Side-chain swaps in an antibody Fv directed at an Aspergillus cold-shock domain

The target was a cold-shock domain (CSD)-containing protein from Aspergillus, possibly represented here by a single domain. Its site combined strands, a short helix and neighbouring loops.

Target sequence: MPQGVVVFFDPQGYGVISQDSSEQKFPFYGTDIVVGEDEEPSFPHPTTKVQFEVEEQDGQKLAVKIKFIN

Starting Fv: VH: EVKLEESGGGLVQPGGSMKLSCVASRFTFSKHYMNWVRQSPEKGLEWVAQIRDKSKNYATHYAESVKGRFTISRDDSKSSVYLQMNNLRAEDTGIYYCTGGWFPNWGQGTLVTVSA VL: DIVMTQAAPSVPVTPGESVSISCRSSKSLLRNDGYSDLYWFLQRPGQSPQLLIYRASLRYSGVPDRFSGSGSGTAFTLRISRVEAEDVGVYYCMQNLEKPYTFGAGTKLELK

The two are predicted to dock like this:
Amino acid sequence: MPQGVVVFFDPQGYGVISQDSSEQKFPFYGTDIVVGEDEEPSFPHPTTKVQFEVEEQDGQKLAVKIKFIN
Amino acid sequence: EVKLEESGGGLVQPGGSMKLSCVASRFTFSKHYMNWVRQSPEKGLEWVAQIRDKSKNYATHYAESVKGRFTISRDDSKSSVYLQMNNLRAEDTGIYYCTGGWFPNWGQGTLVTVSA
Amino acid sequence: DIVMTQAAPSVPVTPGESVSISCRSSKSLLRNDGYSDLYWFLQRPGQSPQLLIYRASLRYSGVPDRFSGSGSGTAFTLRISRVEAEDVGVYYCMQNLEKPYTFGAGTKLELK
Repeated sequence: MPQGVVVFFDPQGYGVISQDSSEQKFPFYGTDIVVGEDEEPSFPHPTTKVQFEVEEQDGQKLAVKIKFIN
Repeated sequence: EVKLEESGGGLVQPGGSMKLSCVASRFTFSKHYMNWVRQSPEKGLEWVAQIRDKSKNYATHYAESVKGRFTISRDDSKSSVYLQMNNLRAEDTGIYYCTGGWFPNWGQGTLVTVSA
Repeated sequence: DIVMTQAAPSVPVTPGESVSISCRSSKSLLRNDGYSDLYWFLQRPGQSPQLLIYRASLRYSGVPDRFSGSGSGTAFTLRISRVEAEDVGVYYCMQNLEKPYTFGAGTKLELK
């Protein structure tokens, strides 16, 4: 499963993840952070460590199913 | 840059109904949570409701003061979020803003006045 | 509900001076990542609120670096260095750690 770090996340609800092994960058939406229906999502800060999947949407690779890790 | 425009406010009698709209442009609306926040001289800024995106089953949440009377909804094809307000009370008077899930940009607001 | 308290209803300031605005929460806003879920907004006369600081210390895009946020847990400060005329307005803190999201009553910044 890919792992990486958050490069930035904007309050507009989008950000970028850098994959650890490749340094490849993946855009993501805050709505793709895994969270329960009544749970408040954690705000991903620069350097937040994440586990994620890569999904191609409209010819662009996005990070999805994002989970925070330590 | 994101642009939000609220509409639908006006004067209404207690017990009446009103539907507010907020249209968004310049971003992928369907990938965002949306909030309504109101402002009055008496209570200041007060969060009213949130609707989440499709991946969260459009889950809705409400302030206790409006539960059962207000319904937030959205139409992603029109980049719009709505607030249906029923059984309005004088304390619902205020300026109603829409804003994104992390409050990045706010519309100009629409005034709701509930008065006999 | 988390109560947000801004003890000062107004703060007078001379242009070019620095000022601090305080906010306290009735419950710790600290998250496991070391950040606090505290926001600062400015509402200029006749305008809607605009985001200045999120997560207690992060400056939103386009906000001048003379605005800075600090504090953690239950006590927070917005500092404005070299205050300018356009900084006049009401400053609100808000928490979004848990619903209902709640705001302070605001602190009005007044120029002399």

Nothing was assayed: all structures and effects on binding were predicted by a model. Antibody residues carry HC (heavy chain) or LC (light chain), numbered sequentially along each chain, and unprefixed residues belong to the target. There, the site spanned Phe9 to Gly13, Tyr29 to Asp32, the acidic loop from Val35 to Phe43, His45 and Gln57. Each step was compared with the parent sequence, the best design up to that point.

1. On the matter of LC Y60F, predicted binding was essentially unaffected. In CDR-L2, LC Tyr60 had rested on Pro11 and hydrogen-bonded to Gln12. Phenylalanine, lacking the hydroxyl, lost that bond but lay against both residues, suggesting that the bond contributed little. The parent sequence was retained.

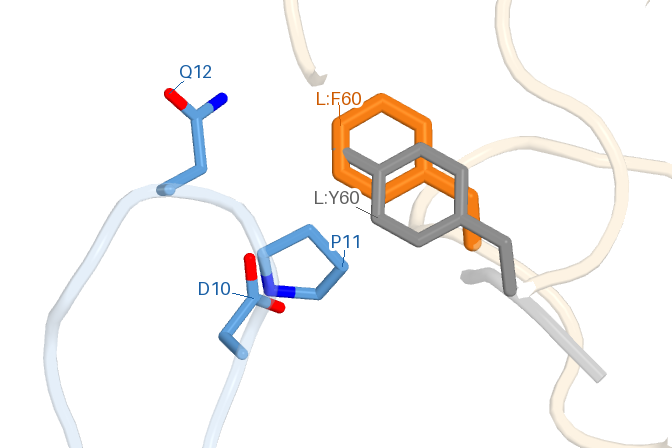
LC Y60F beside Asp10, Pro11 and Gln12, with the old side chain gray, the new one orange and target residues blue, as in all close-ups. Only one of the repeated predictions is pictured each time, with dashes for its possible hydrogen bonds; only those that persist from model to model count as bonds in the text.

2. After LC Y60T, the computed affinity was about the same. The short threonine made no lasting target contact, and LC Arg31 lost a bond to the Glu40 backbone. Even the ring at LC position 60 thus seemed dispensable in this setting, though the swap was not adopted.

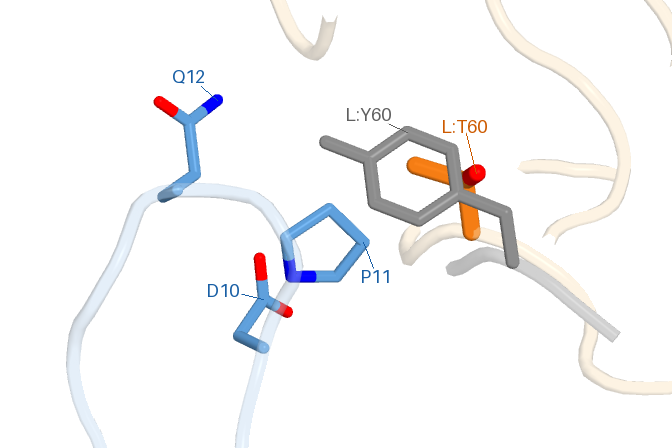
LC Y60T with Asp10, Pro11 and Gln12.

3. Introduced into CDR-H3, HC P104A was a large improvement for predicted binding and gave a new parent sequence. Alanine lay against Pro11 and Gln12, as proline had. HC Trp102 gained contact with Pro41, while the HC Arg52 salt bridge to Glu40 and the HC Asn105 bond to Gln12 disappeared. These contacts did not account for the gain, but removing proline's backbone constraint may have let the loop settle more favorably.

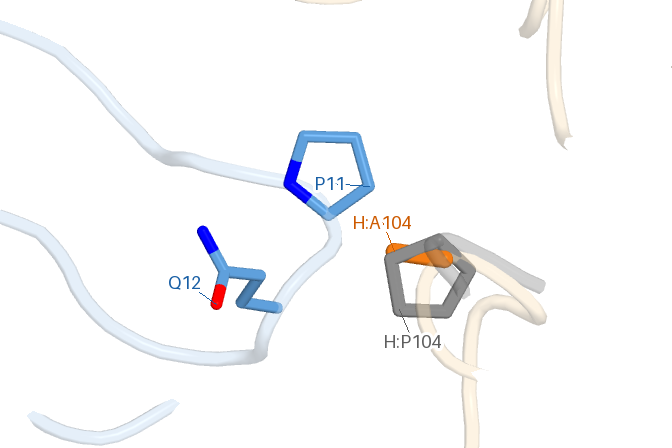
HC P104A next to Pro11 and Gln12.

4. With HC A59N, modelled binding hardly changed. Asparagine at this CDR-H2 position touched Glu37 just as alanine had, and framework HC His61 gained a bond to the Glu37 backbone. The added amide found no hydrogen-bond partner on the target, and alanine stayed.

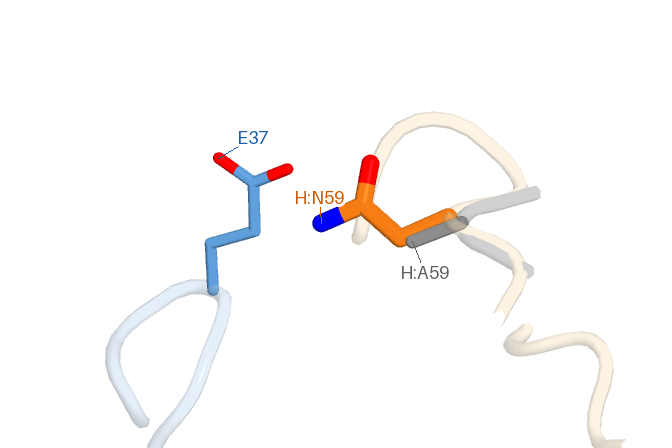
HC A59N alongside Glu37.

5. After HC K31T, the predicted affinity was far lower, and the swap was discarded. Threonine preserved this CDR-H1 residue's packing against Tyr29 and its backbone bond to Thr31, but could not replace the lysine's salt bridge to Asp32. HC Thr28 also lost its hydrogen bond and packing with Tyr29. A long, positive side chain therefore appeared valuable beside the helix.

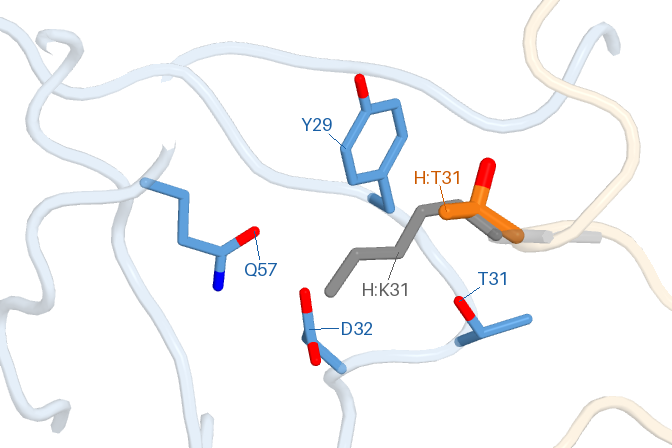
HC K31T among Tyr29, Thr31, Asp32 and Gln57.

6. Introduced together, HC Y33H/D53F and LC Y60A were a severe setback for predicted binding and were dropped. HC Tyr33 had lain against Thr31 and Pro41, and HC Asp53 against Thr31, while LC Tyr60 had covered Pro11 and bonded to Asp10 and Gln12. The variant could not be placed reliably on the target, so its contacts were unknown. Remodelling two neighbours of Thr31 was a plausible cause, but no swap was isolated.

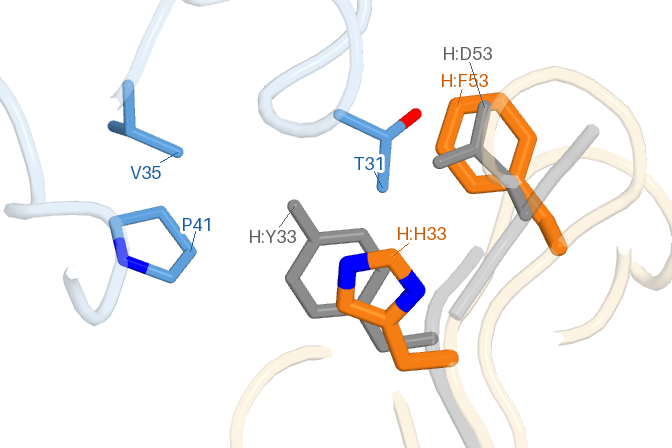
HC Y33H/D53F with Thr31, Val35 and Pro41.

7. As for HC K31I/D53F with LC R31Y, computed binding suffered heavily, and the parent sequence stood. Again the complex was too uncertain to interpret. Isoleucine removed the charge that had paired with Asp32, phenylalanine added bulk near Thr31, and tyrosine replaced an arginine that had bonded to Ser42 and the Glu40 backbone. The result agreed with step 5, although any of the three could have contributed.

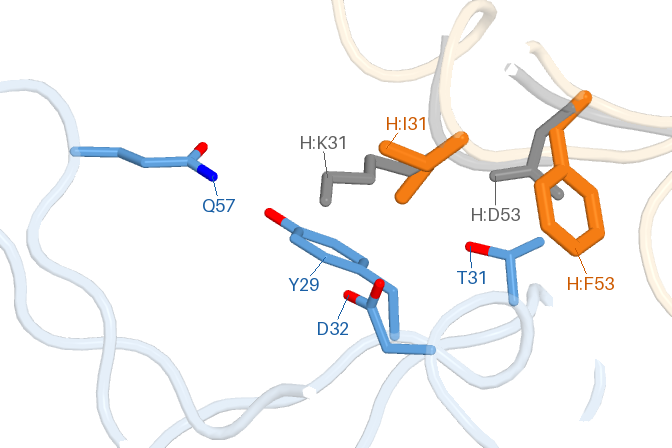
HC K31I/D53F with Tyr29, Thr31, Asp32 and Gln57.

8. After HC S55D, the modelled affinity was lower, so serine was kept. In CDR-H2, HC Ser55 had hydrogen-bonded to the Thr31 backbone. Aspartate gave up that bond and brought a negative charge close to Asp32, making repulsion a likely explanation. Contacts also shifted elsewhere, with LC Arg55 leaving His45 and bonding to the Phe43 backbone.

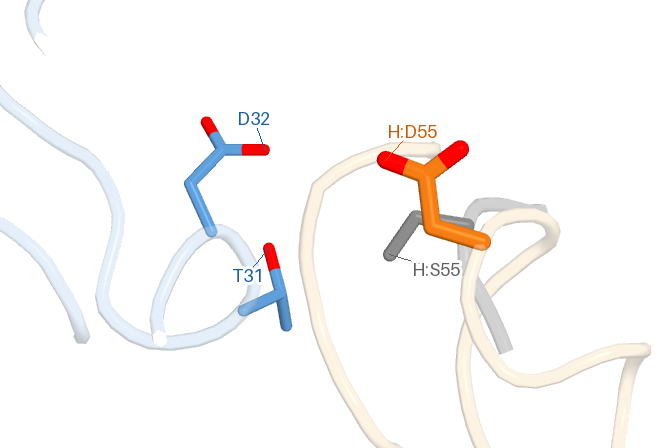
HC S55D near Thr31 and Asp32.

9. The combination of HC H32L/D53T and LC L97H improved predicted binding and became the parent sequence. HC Leu32 lost the histidine's bond to the Gln12 backbone and only grazed the target. HC Thr53 maintained packing against Thr31, and LC His97, like the leucine before it, scarcely reached Glu40. HC His61 gained a bond to the Glu37 backbone and LC Asp33 one to His45, whereas HC Ser55 lost its bond to Thr31. Removing a negative charge near an acidic surface may have helped, but the credit could not be divided.

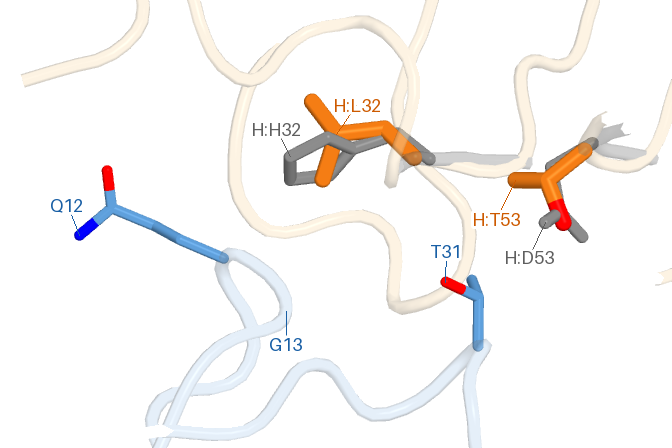
HC H32L/D53T with Gln12, Gly13 and Thr31.

10. Regarding HC A59N, now made in the updated parent sequence, computed binding was again virtually unaffected. Both side chains simply rested against Glu37, which suggested that the position tolerated either small residue. Alanine remained.

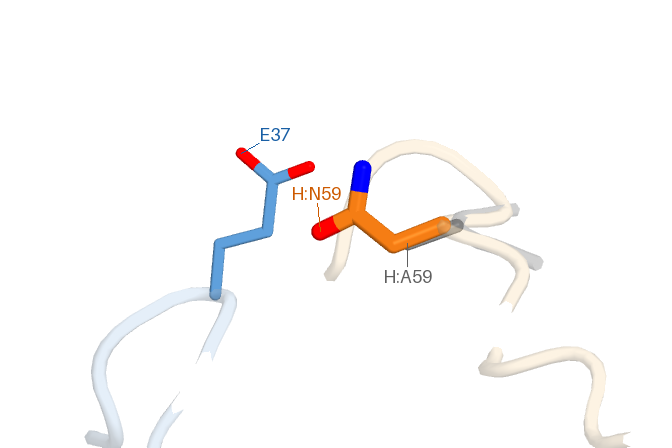
HC A59N and the target's Glu37.

11. After HC R52H/T53H/N105T, the predicted affinity was much lower, and the set was rejected. HC Arg52 had bonded to the backbone of Gly36, Glu37 and Glu39, whereas the shorter, mostly neutral histidine held no stable contact. HC His53 gained a bond to the Thr31 backbone, but HC Lys56 lost its bonds to Thr31 and Ile33. HC position 105 stayed marginal to Gln12. Losing the arginine's hold on the acidic loop was the likeliest cause, though it was not tested alone.

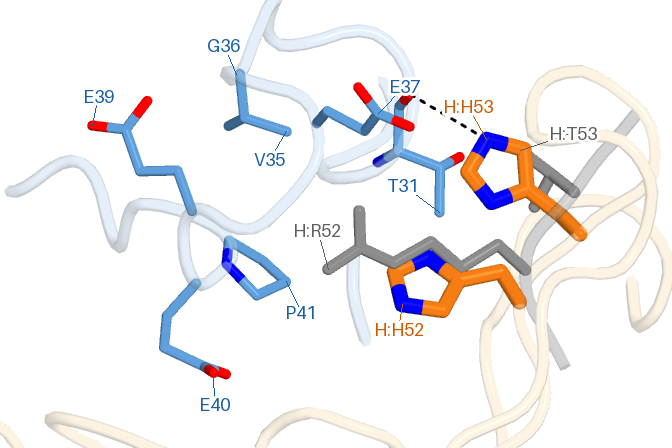
HC R52H/T53H with Thr31 and loop residues including Gly36, Glu37, Glu39 and Glu40.

12. Placed in this binder, HC R26Y/Y33D/S55H was a major setback for modelled binding and was not kept. HC Tyr26 lost the arginine's contact with Tyr14, while HC His55, like serine, only brushed Thr31. At HC position 33, a ring lying against Thr31 gave way to a carboxylate near Glu40, and HC Arg52 lost its backbone bonds to Gly36 and Glu39. Repulsion may have disturbed the acidic loop, with the other swaps possibly adding to the loss.

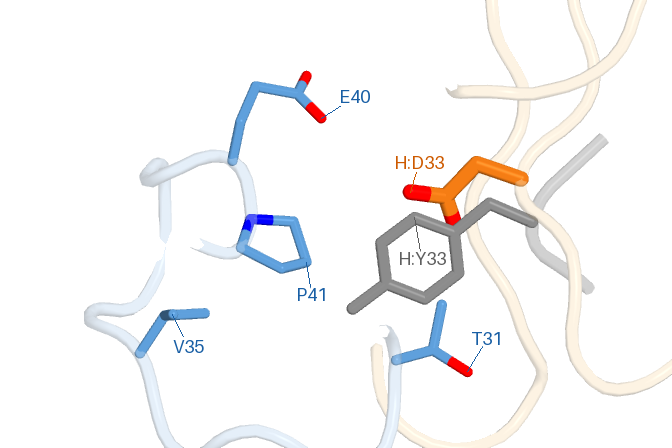
HC Y33D with Thr31, Val35, Glu40 and Pro41.

13. In the case of HC K56N, predicted binding improved, giving a new parent sequence. The CDR-H2 lysine had bonded to the backbone of Thr31 and Ile33 and touched Val35. Asparagine instead bonded to the Val35 backbone and lay against Glu37. HC Arg52 regained its salt bridge to Glu40, HC Ser55 bonded to Thr31 again, and HC Asn57 bonded to Glu37. The compact amide apparently let CDR-H2 fit more closely, outweighing contacts lost from HC Trp102 to Pro41 and from LC Arg31 to Glu40 and Pro41.

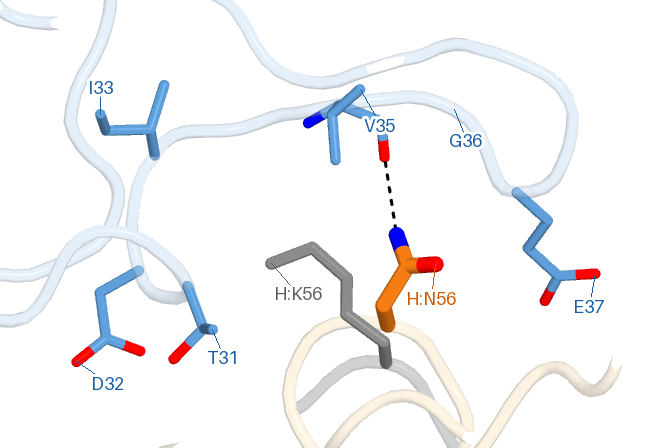
HC K56N beside Thr31 to Ile33 and Val35 to Glu37.

14. After HC L32D with LC D33S/Y101M, the expected affinity was far lower, and the parent sequence was unchanged. The first two positions made only glancing contacts before and after. In CDR-L3, however, LC Tyr101 had packed against and hydrogen-bonded to Glu40, which methionine hardly reached. The HC Lys31 salt bridge to Asp32 also vanished, as did bonds from HC Arg52 to Gly36 and HC Ser55 to Thr31. Either the missing hydroxyl or the new acid beside HC Lys31 could have been responsible.

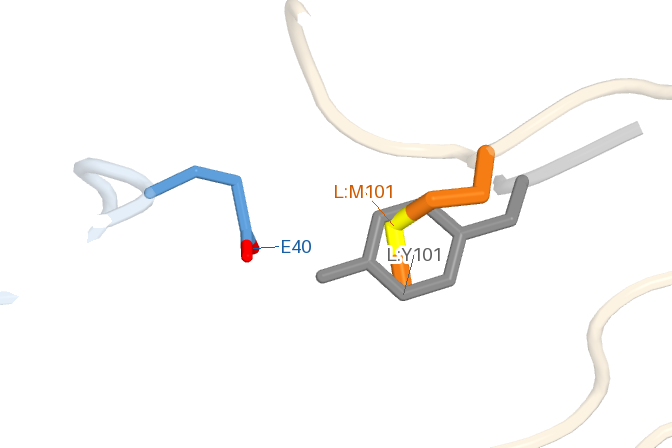
LC Y101M next to Glu40.

15. Introduced alone, HC N56W was a large setback for predicted binding, so asparagine was retained. Tryptophan bonded to the Thr31 backbone and lay against Val35, much as lysine once had. The gains that had accompanied asparagine at HC Arg52, HC Ser55 and HC Asn57 all disappeared. Across the three residues tried here, a small polar side chain seemed best at leaving its neighbours room to bond.

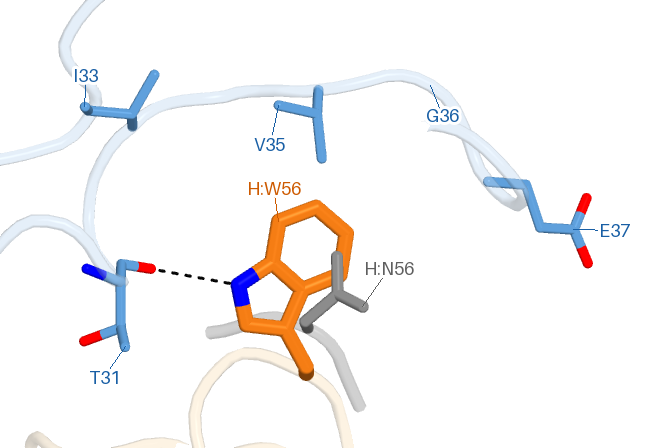
HC N56W with Thr31, Ile33 and Val35 to Glu37.

The best design was that of step 13, carrying HC H32L/D53T/K56N/P104A and LC L97H. Its interface was modelled with confidence, and it was predicted to bind far better than the starting Fv.

Final Fv: VH: EVKLEESGGGLVQPGGSMKLSCVASRFTFSKLYMNWVRQSPEKGLEWVAQIRTKSNNYATHYAESVKGRFTISRDDSKSSVYLQMNNLRAEDTGIYYCTGGWFANWGQGTLVTVSA VL: DIVMTQAAPSVPVTPGESVSISCRSSKSLLRNDGYSDLYWFLQRPGQSPQLLIYRASLRYSGVPDRFSGSGSGTAFTLRISRVEAEDVGVYYCMQNHEKPYTFGAGTKLELK

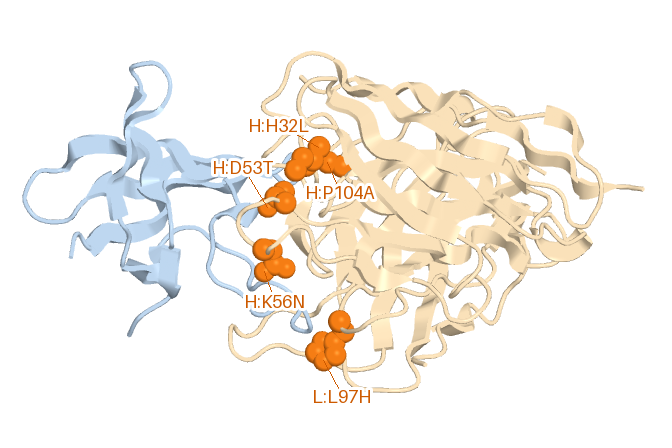
The whole final complex, with the target pale blue, the binder pale orange and side chains differing from the start as orange spheres.

Overall, the predictions favored long, positive side chains facing the target's acids: HC Lys31 at Asp32, and HC Arg52 along the acidic loop, where LC Lys99 and the hydroxyl-bearing LC Tyr101 also engaged Glu40. Small, neutral, polar residues were preferred at HC positions 53, 55 and 56, with HC Tyr33 lying against Thr31. Alanine was strongly favored over proline at HC position 104. Nearby, HC Trp102 covered Phe9, Pro11 and Phe43, and LC Tyr54 the latter two, although neither was varied. HC position 59 and LC position 60 tolerated the single swaps tried.

The predictions disfavored removing the HC Lys31 charge, an acid at HC position 55 and a bulky ring at HC position 56. On the weaker evidence of combined swaps, they also argued against rings at HC position 53, acids at HC positions 32 and 33, and replacing HC Arg52 or LC Tyr101.